# Nanobody design against a tape measure chaperone

A loop phenylalanine of the tape measure chaperone lies where all three complementarity-determining regions (CDRs) of the starting nanobody meet, beside a largely hydrophobic helical surface. All structures and rankings here are computed predictions, not laboratory measurements.

Target sequence: MTREQYLTLCESLGQAPDPALLPAELEDFPEIVRVGITIYNNLLDQYVPGDLPAYIGKDKSSLPVLFEIYAITELVEKEFILNIINIFDTKAVQASKKRIEQLGKKSKTKPTTKPHSRPGGK

Starting nanobody: QVQLVESGGGLVQPGGSLRLSCAASGFDFIVLGMGWYRQAPGKQRELVARFILYLLADYADSVKGRFTISGDNAKNTVYLQMNSLKPEDTAVYYCNAVITGVPDPNVPYNYWGQGTQVTVSS

Modelled complex:
């Protein structure tokens, strides 16, 4: 349910919106935070290859271009966005490590033949 | 799923201090914002303090200089140090977390604690 849908429902029922039920939106956050999330999402993911690929975070090589596209010119802004990226990478890498450890305990037998095969796709 | 674990409320005399803590538990999430709202009887829930990505602190005017929010990103935990408490601070304090990455890293979700009573009276 979107925030707009929730607010419309409250109005139709004659009820004041309950803050506990109000859906969150990225628009609740400062613009630099929203731009930072957008830049993060435009970075390429990196993995250690293999049967159980481990996520190692974003490839930051395109940051200069993304900073230009989103008009990020000040060093303090760039530092802030780098901090956002590091926060996101730390959590994503931790999540990947936990999943790999769990699957690794179950997968002590040899890998099957599936991990390297691709049906003749494009 | 995400759960918030709150602690630290209680009864205190005017001028006293309390420290609230709130930890978000779960897998595969990123905390965009975390902090406290409060609700006194007959009043609407209002922002007290929030920490955005553990980088930006935001405070209600009525608590500036008396309350300090801090946090530990590695533990998904925030702390609210409440000093110079006044009877007007009496309320139920609700931990709030705005979280992304469950299920979509670009869609934030509100999570709320069950609330902890803070009572400031002689």
């Amino acid at each position: 349910m979107t925030r707009e849908q929730y607010l419309t429902l409250c109005e139709s029922l004659g009820q004041a919106p309950d803050p506990a039920l109000l859906p969150a939106e990225l628009e609740d956050f400062p613009e630099i935070v929203r731009v930072g999330i957008t830049i993060y999402n435009n970075l390429l993911d990196q993995y250690v290859p293999g049967d159980l690929p481990a996520y190692i975070g974003k490839d930051k090589s395109s940051l200069p271009v993304l900073f230009e596209i989103y008009a990020i010119t000040e060093l303090v802004e760039k530092e802030f966005i780098l901090n956002i990226i590091n926060i996101f990478d730390t959590k994503a890498v931790q999540a990947s490590k936990k999943r790999i450890e769990q699957l690794g305990k179950k997968s002590k037998t040899k890998p099957t033949t599936k991990p390297h095969s691709r049906p003749g796709g494009k | 799923q995400v759960q918030l674990v709150e602690s630290g409320g209680g009864l205190v005399q005017p001028g006293g201090s309390l420290r609230l803590s709130c930890a978000a538990s779960g897998f595969d999430f990123i905390v965009l914002g975390m902090g406290w709202y409060r609700q006194a009887p007959g009043k609407q829930r209002e922002l007290v303090a929030r920490f955005i990505l553990y980088l930006l602190a935001d405070y209600a005017d009525s608590v500036k200089g008396r309350f300090t929010i801090s946090g530990d990103n590695a533990k998904n935990t925030v702390y609210l140090q409440m000093n110079s408490l006044k009877p007007e601070d009496t309320a139920v304090y609700y931990c709030n977390a705005v979280i992304t990455g469950v299920p979509d890293p670009n869609v934030p979700y509100n999570y709320w604690g069950q609330g902890t009573q803070v009572t400031v009276s002689s």

Numbering is sequential along each chain, with no antibody scheme. Initially, binder L32, I52 and V98 surround that phenylalanine, target F29, while binder L53, L55 and L56 cover the helix bearing target F80, I84, I87 and F88. Each round alters the parent sequence, the best design so far. Changes always refer to the binder.

## Round 1

I30L, L32V, L53R and L55I together rank far worse than the parent sequence. The variant cannot be placed reliably. Arginine at 53 would bring charge against target I84, I87 and F88, a plausible but unisolated cause.

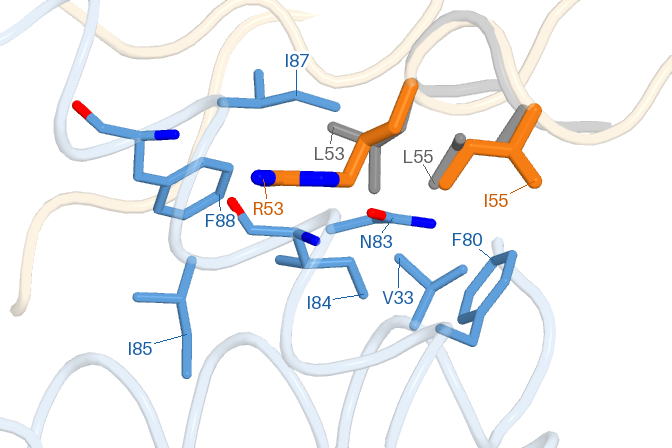
L55I and L53R overlaid on the parent pose near target F80, I84, I87 and F88, with old side chains gray, new ones orange and target residues blue. Dashes in these pictures mark polar contacts in a single prediction; the discussion ignores those that don't recur across predictions.

## Round 2

With I30V, V98R and P108Q, the design ranks worse. Binder R98 forms a salt bridge with target D28 but approaches the like charge of target R3, which may offset the gain. Binder Q108 loses target A24 and L26, while V30 preserves the old contacts.

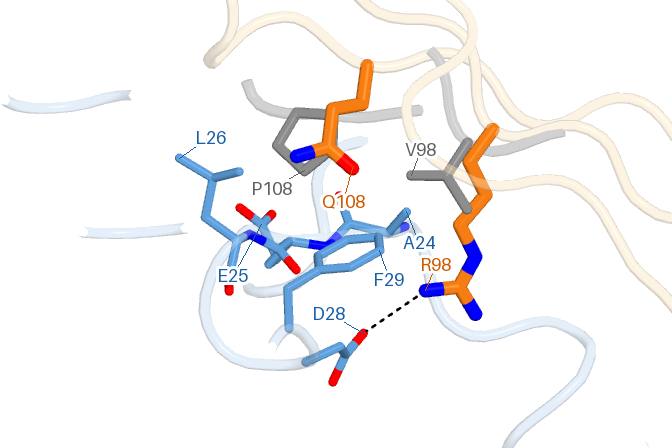
P108Q and V98R beside target A24, E25, L26, D28 and F29.

## Round 3

F29Y, G33P, L53P and L55P rank far worse, leaving no dependable binding geometry. The two leucines covered the target helix, and prolines probably both reduce that coverage and distort the binder's loops.

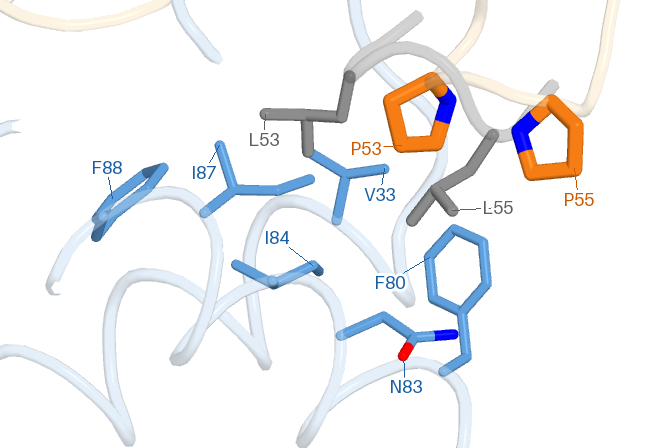
L53P and L55P superimposed on the parent pose near target F80, I84, I87 and F88.

## Round 4

The combination I30V, L55I, V98D and N106D ranks far worse. Its placement is uncertain, so new contacts are unknown. Binder V98 rested against target F29, where an aspartate might shed water without a compensating partner.

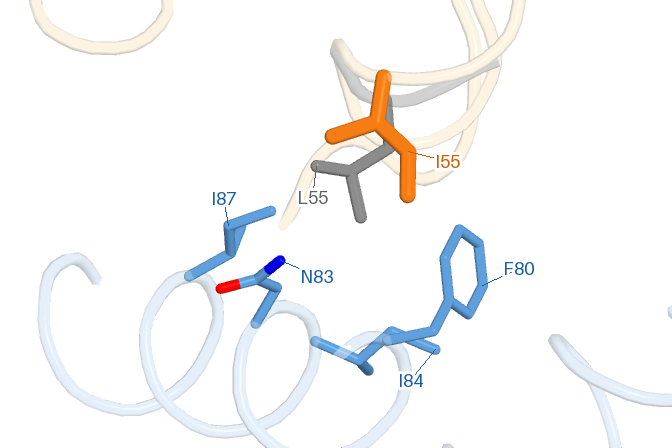
L55I laid over the parent pose beside target F80, N83, I84 and I87.

## Round 5

G33F, N106M and Y109F rank far worse. Methionine at 106 trades a hydrogen bond to target N41 for contact with target I37. Binder F33 reaches target D28 and F29 while binder I52 loses that ring, suggesting crowding. Binder F109 finds no lasting partner.

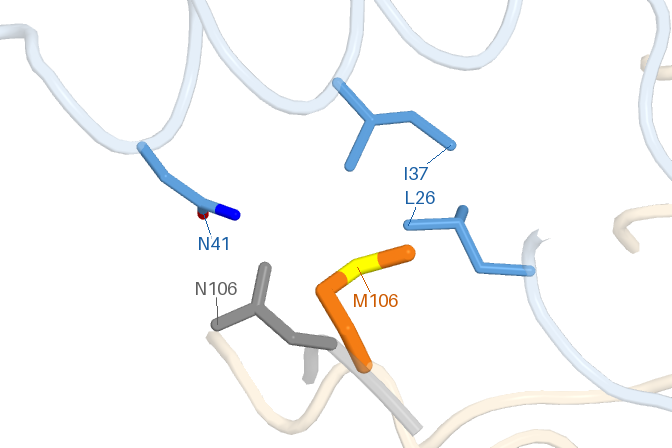
N106M with target L26, I37 and N41.

## Round 6

A variant carrying F27W, L32S and P108L ranks far worse. Each position gives something up: 27 loses target K98, 32 loses target F88, and 108 loses target A24. Serine also offers target F29 less nonpolar surface, which may contribute.

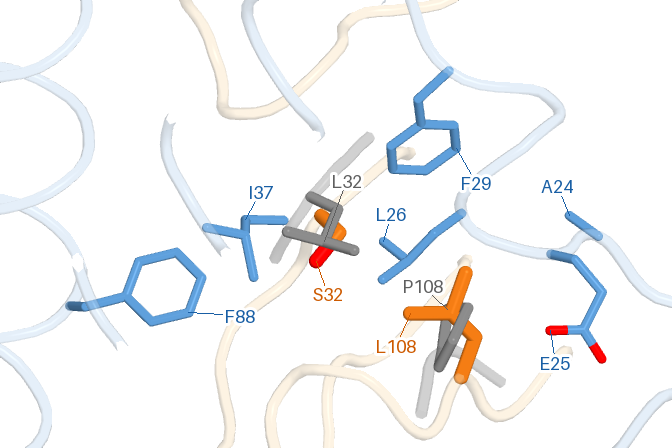
P108L and L32S among target A24, L26, F29 and F88.

## Round 7

R50H with N110Y ranks far worse, and the complex is not predicted with confidence. Binder R50 only grazed the target, whereas N110 hydrogen-bonded to the backbone of target L22. A bulky ring may fit poorly in place of that small amide.

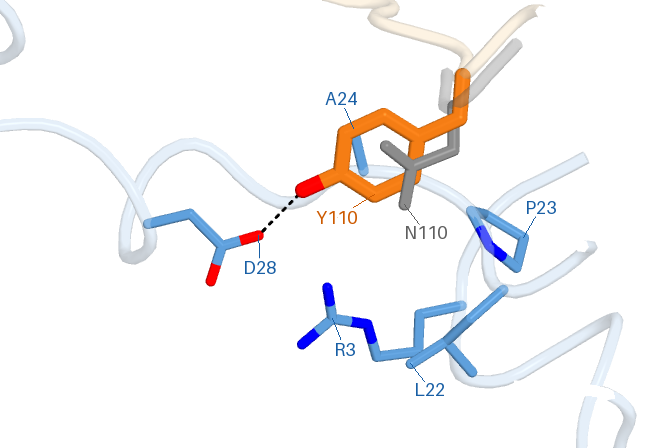
N110Y near target L22, P23 and A24.

## Round 8

F27L and I30P yield a design that ranks worse. Binder P30 still meets target F88 and K91, but L27 loses target K98, which pairs with binder D28. Binder N110 also loses its bond to the target backbone. These losses may outweigh the new salt bridge.

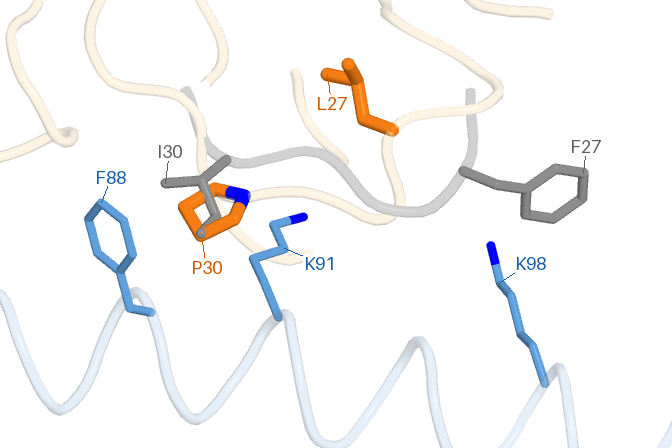
I30P and F27L with target F88, K91 and K98.

## Round 9

L32Q plus L53Y ranks far worse, with no trustworthy pose. Both leucines occupied the hydrophobic surface around target F88. Glutamine may be too polar for it, and tyrosine too large.

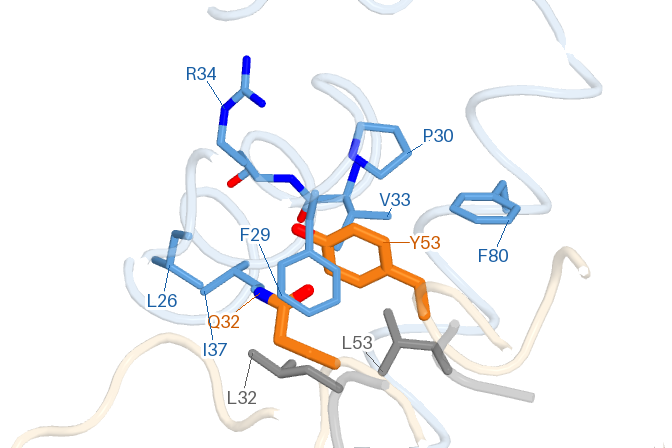
L53Y and L32Q mapped onto the parent pose near target F29, V33, I37 and F80.

## Round 10

The pair D28S and L55Y ranks worse. Serine removes the salt bridge to target R99, and tyrosine retains target F80 but loses N83 and I87 on the same helix. Either loss could explain the decline.

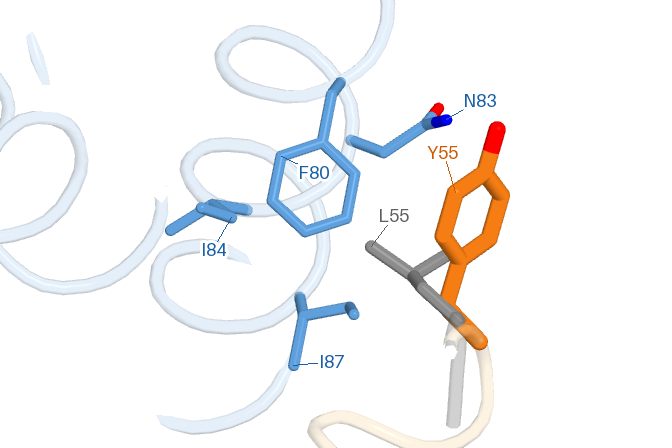
L55Y against target F80, N83, I84 and I87.

## Round 11

R50Q, L56I and V98A rank far worse. Binder I56 and A98 still touch target F80 and F29, respectively, and position 50 had little contact to lose. Although binder L55 slips off target I87, the contacts do not explain so large a drop.

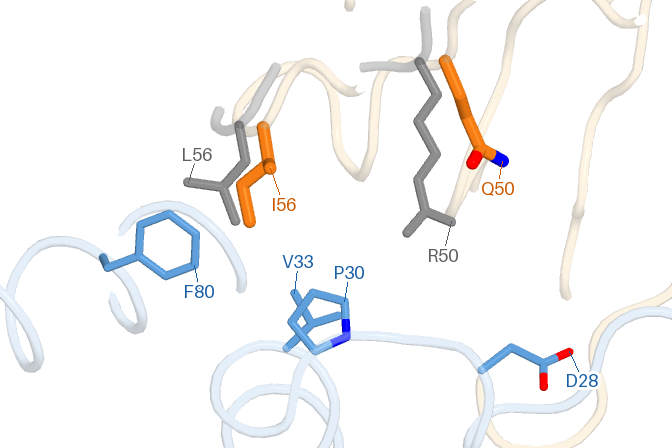
L56I and R50Q near target D28, P30, V33 and F80.

## Round 12

Combining L53Y and N110Y ranks far worse. As in the earlier variants containing either tyrosine, no reliable arrangement emerges. This is consistent with limited room at the target helix, along the target loop around L22, or both.

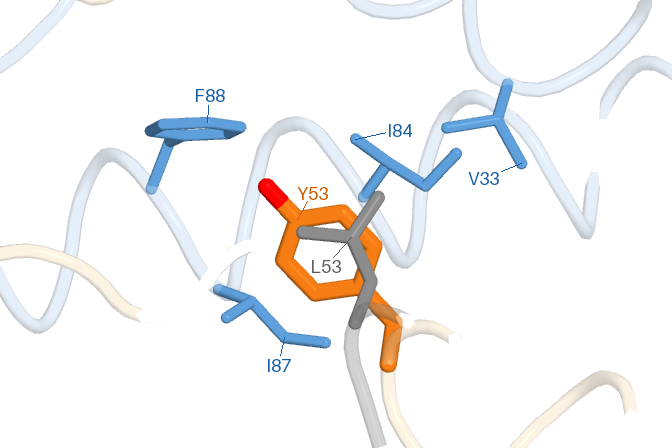
L53Y beside target V33, I84, I87 and F88.

## Round 13

L53V, P105T and P108I rank better, and all three enter the parent sequence. Binder V53 keeps target I84 and F88 and adds target V33, while binder Y54 takes over target I87. Threonine at 105 hydrogen-bonds to target N41, where proline had no stable contact. Binder I108 retains target E25 and L26.

The compact valine and the new polar bond may together outweigh the hydrogen bonds that binder N110 and W112 lose to the target backbone, but no single change can take the credit.

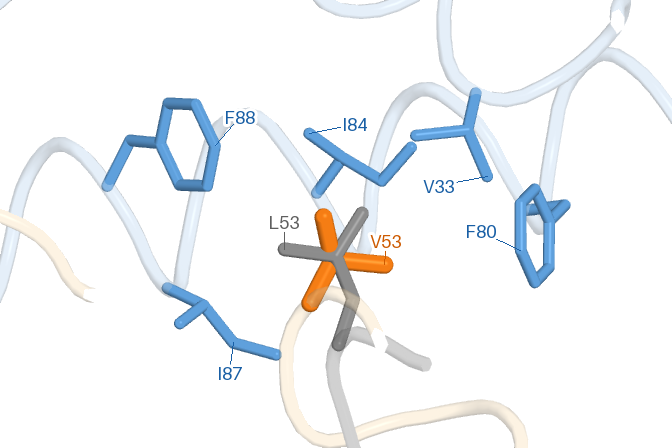
L53V among target V33, F80, I84, I87 and F88.

## Round 14

Adding G33A and V107P ranks better, and both are carried forward. Alanine's methyl group turns a glancing contact with target F29 into packing, although binder I52 loses that ring and binder D28 loses its salt bridge. Position 107 still only brushes target T2, so any benefit from proline may come through loop shape. Nearby, binder T105 gains target F88.

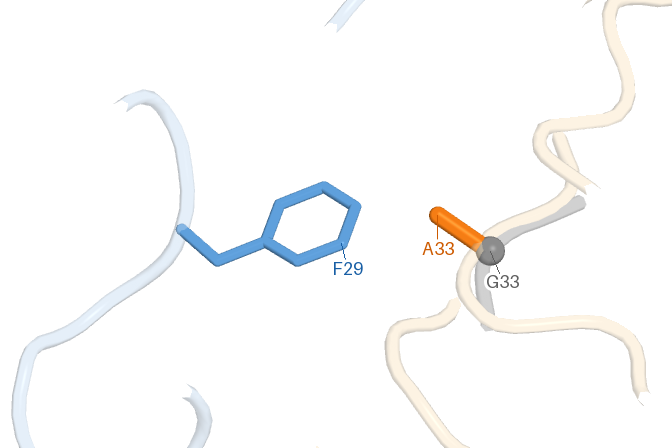
G33A next to target F29.

## Round 15

Against the updated parent sequence, L55S and V98W rank far worse. Binder L55 spanned target F80, N83, I84 and I87, whereas serine here merely skims F80. Tryptophan meets target A24 and F29 as valine did, but its bulk may disturb the fit. The two effects cannot be separated.

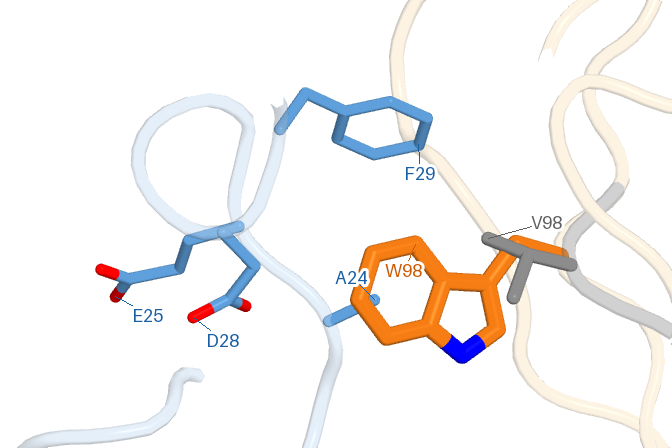
V98W with target A24, E25, D28 and F29.

## Round 16

The set D28N, I30F, L32V and L55W ranks far worse. Binder F30 loses target I87, binder W55 loses target I84 and I87, and binder V32 loses target F88. Position 28 remains marginal. The larger rings reach less of the helix, suggesting a poor match in shape.

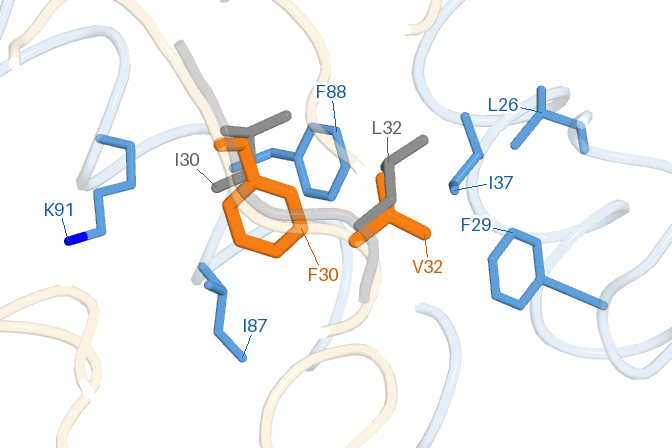
I30F and L32V near target F29, I87, F88 and K91.

## Round 17

F27G, I30T, L55S and L56M rank better and join the parent sequence. Binder S55 now hydrogen-bonds to target N83 while lying against target F80, and the flexible M56 spans target P30 and F80. Binder T30 keeps target F88 and K91. Glycine gives up the packing at 27, but binder D28 gains a salt bridge to target K98.

L55S also appeared in round 15, so its effect may depend on its neighbors, or V98W may have driven that decline.

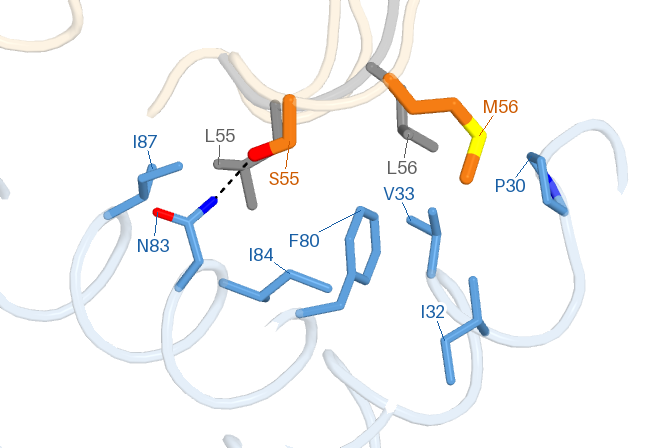
L55S and L56M beside target P30, F80, N83 and I87.

## Round 18

V98I with Y109R ranks about the same, and the parent sequence is retained. Isoleucine preserves contact with target A24 and F29, and arginine meets target T2 as tyrosine did. Unchanged partners fit the unchanged ranking.

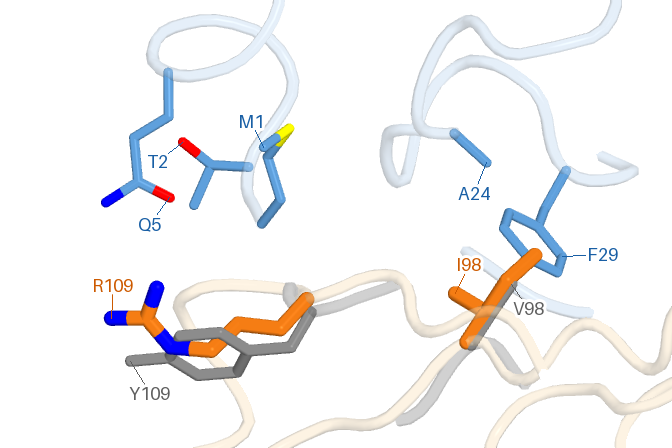
Y109R and V98I with target T2, A24 and F29.

## What the target favors

The best design comes from round 17. It ranks far better than the start, has a confidently predicted interface, and carries F27G, I30T, G33A, L53V, L55S, L56M, P105T, V107P and P108I.

Final sequence: QVQLVESGGGLVQPGGSLRLSCAASGGDFTVLAMGWYRQAPGKQRELVARFIVYSMADYADSVKGRFTISGDNAKNTVYLQMNSLKPEDTAVYYCNAVITGVPDTNPIYNYWGQGTQVTVSS

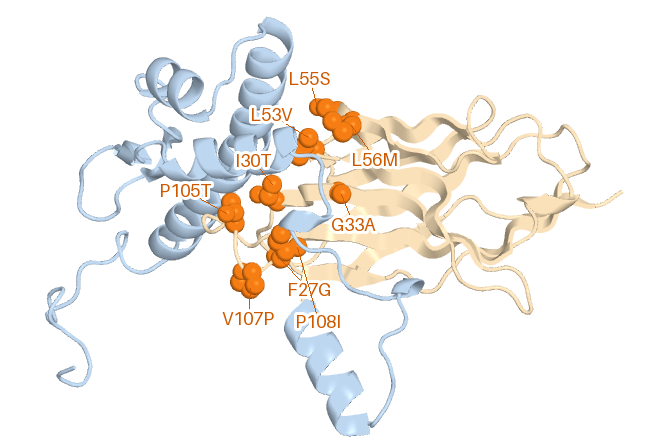
The final complex, with the target pale blue, the binder pale orange and side chains that differ from the start as orange spheres.

Because changes always come in groups, preferences at single positions are inferences. The predictions favor aliphatic side chains around target F29: leucine at binder 32, alanine at 33, isoleucine at 52, and valine or isoleucine at 98. Along the helix bearing target F80, they favor a compact valine at binder 53 and methionine at 56, with binder Y54 covering target I87.

Small polar residues suit places where they find a partner: binder S55 with target N83, binder T105 with target N41, binder D28 with target K98, and binder N110 with the target backbone.

The predictions disfavor designs with aromatic bulk at binder 33, 53, 55, 98 or 110, charge at 53 or 98, prolines at 33, 53 and 55, or a shorter or more polar replacement for binder L32.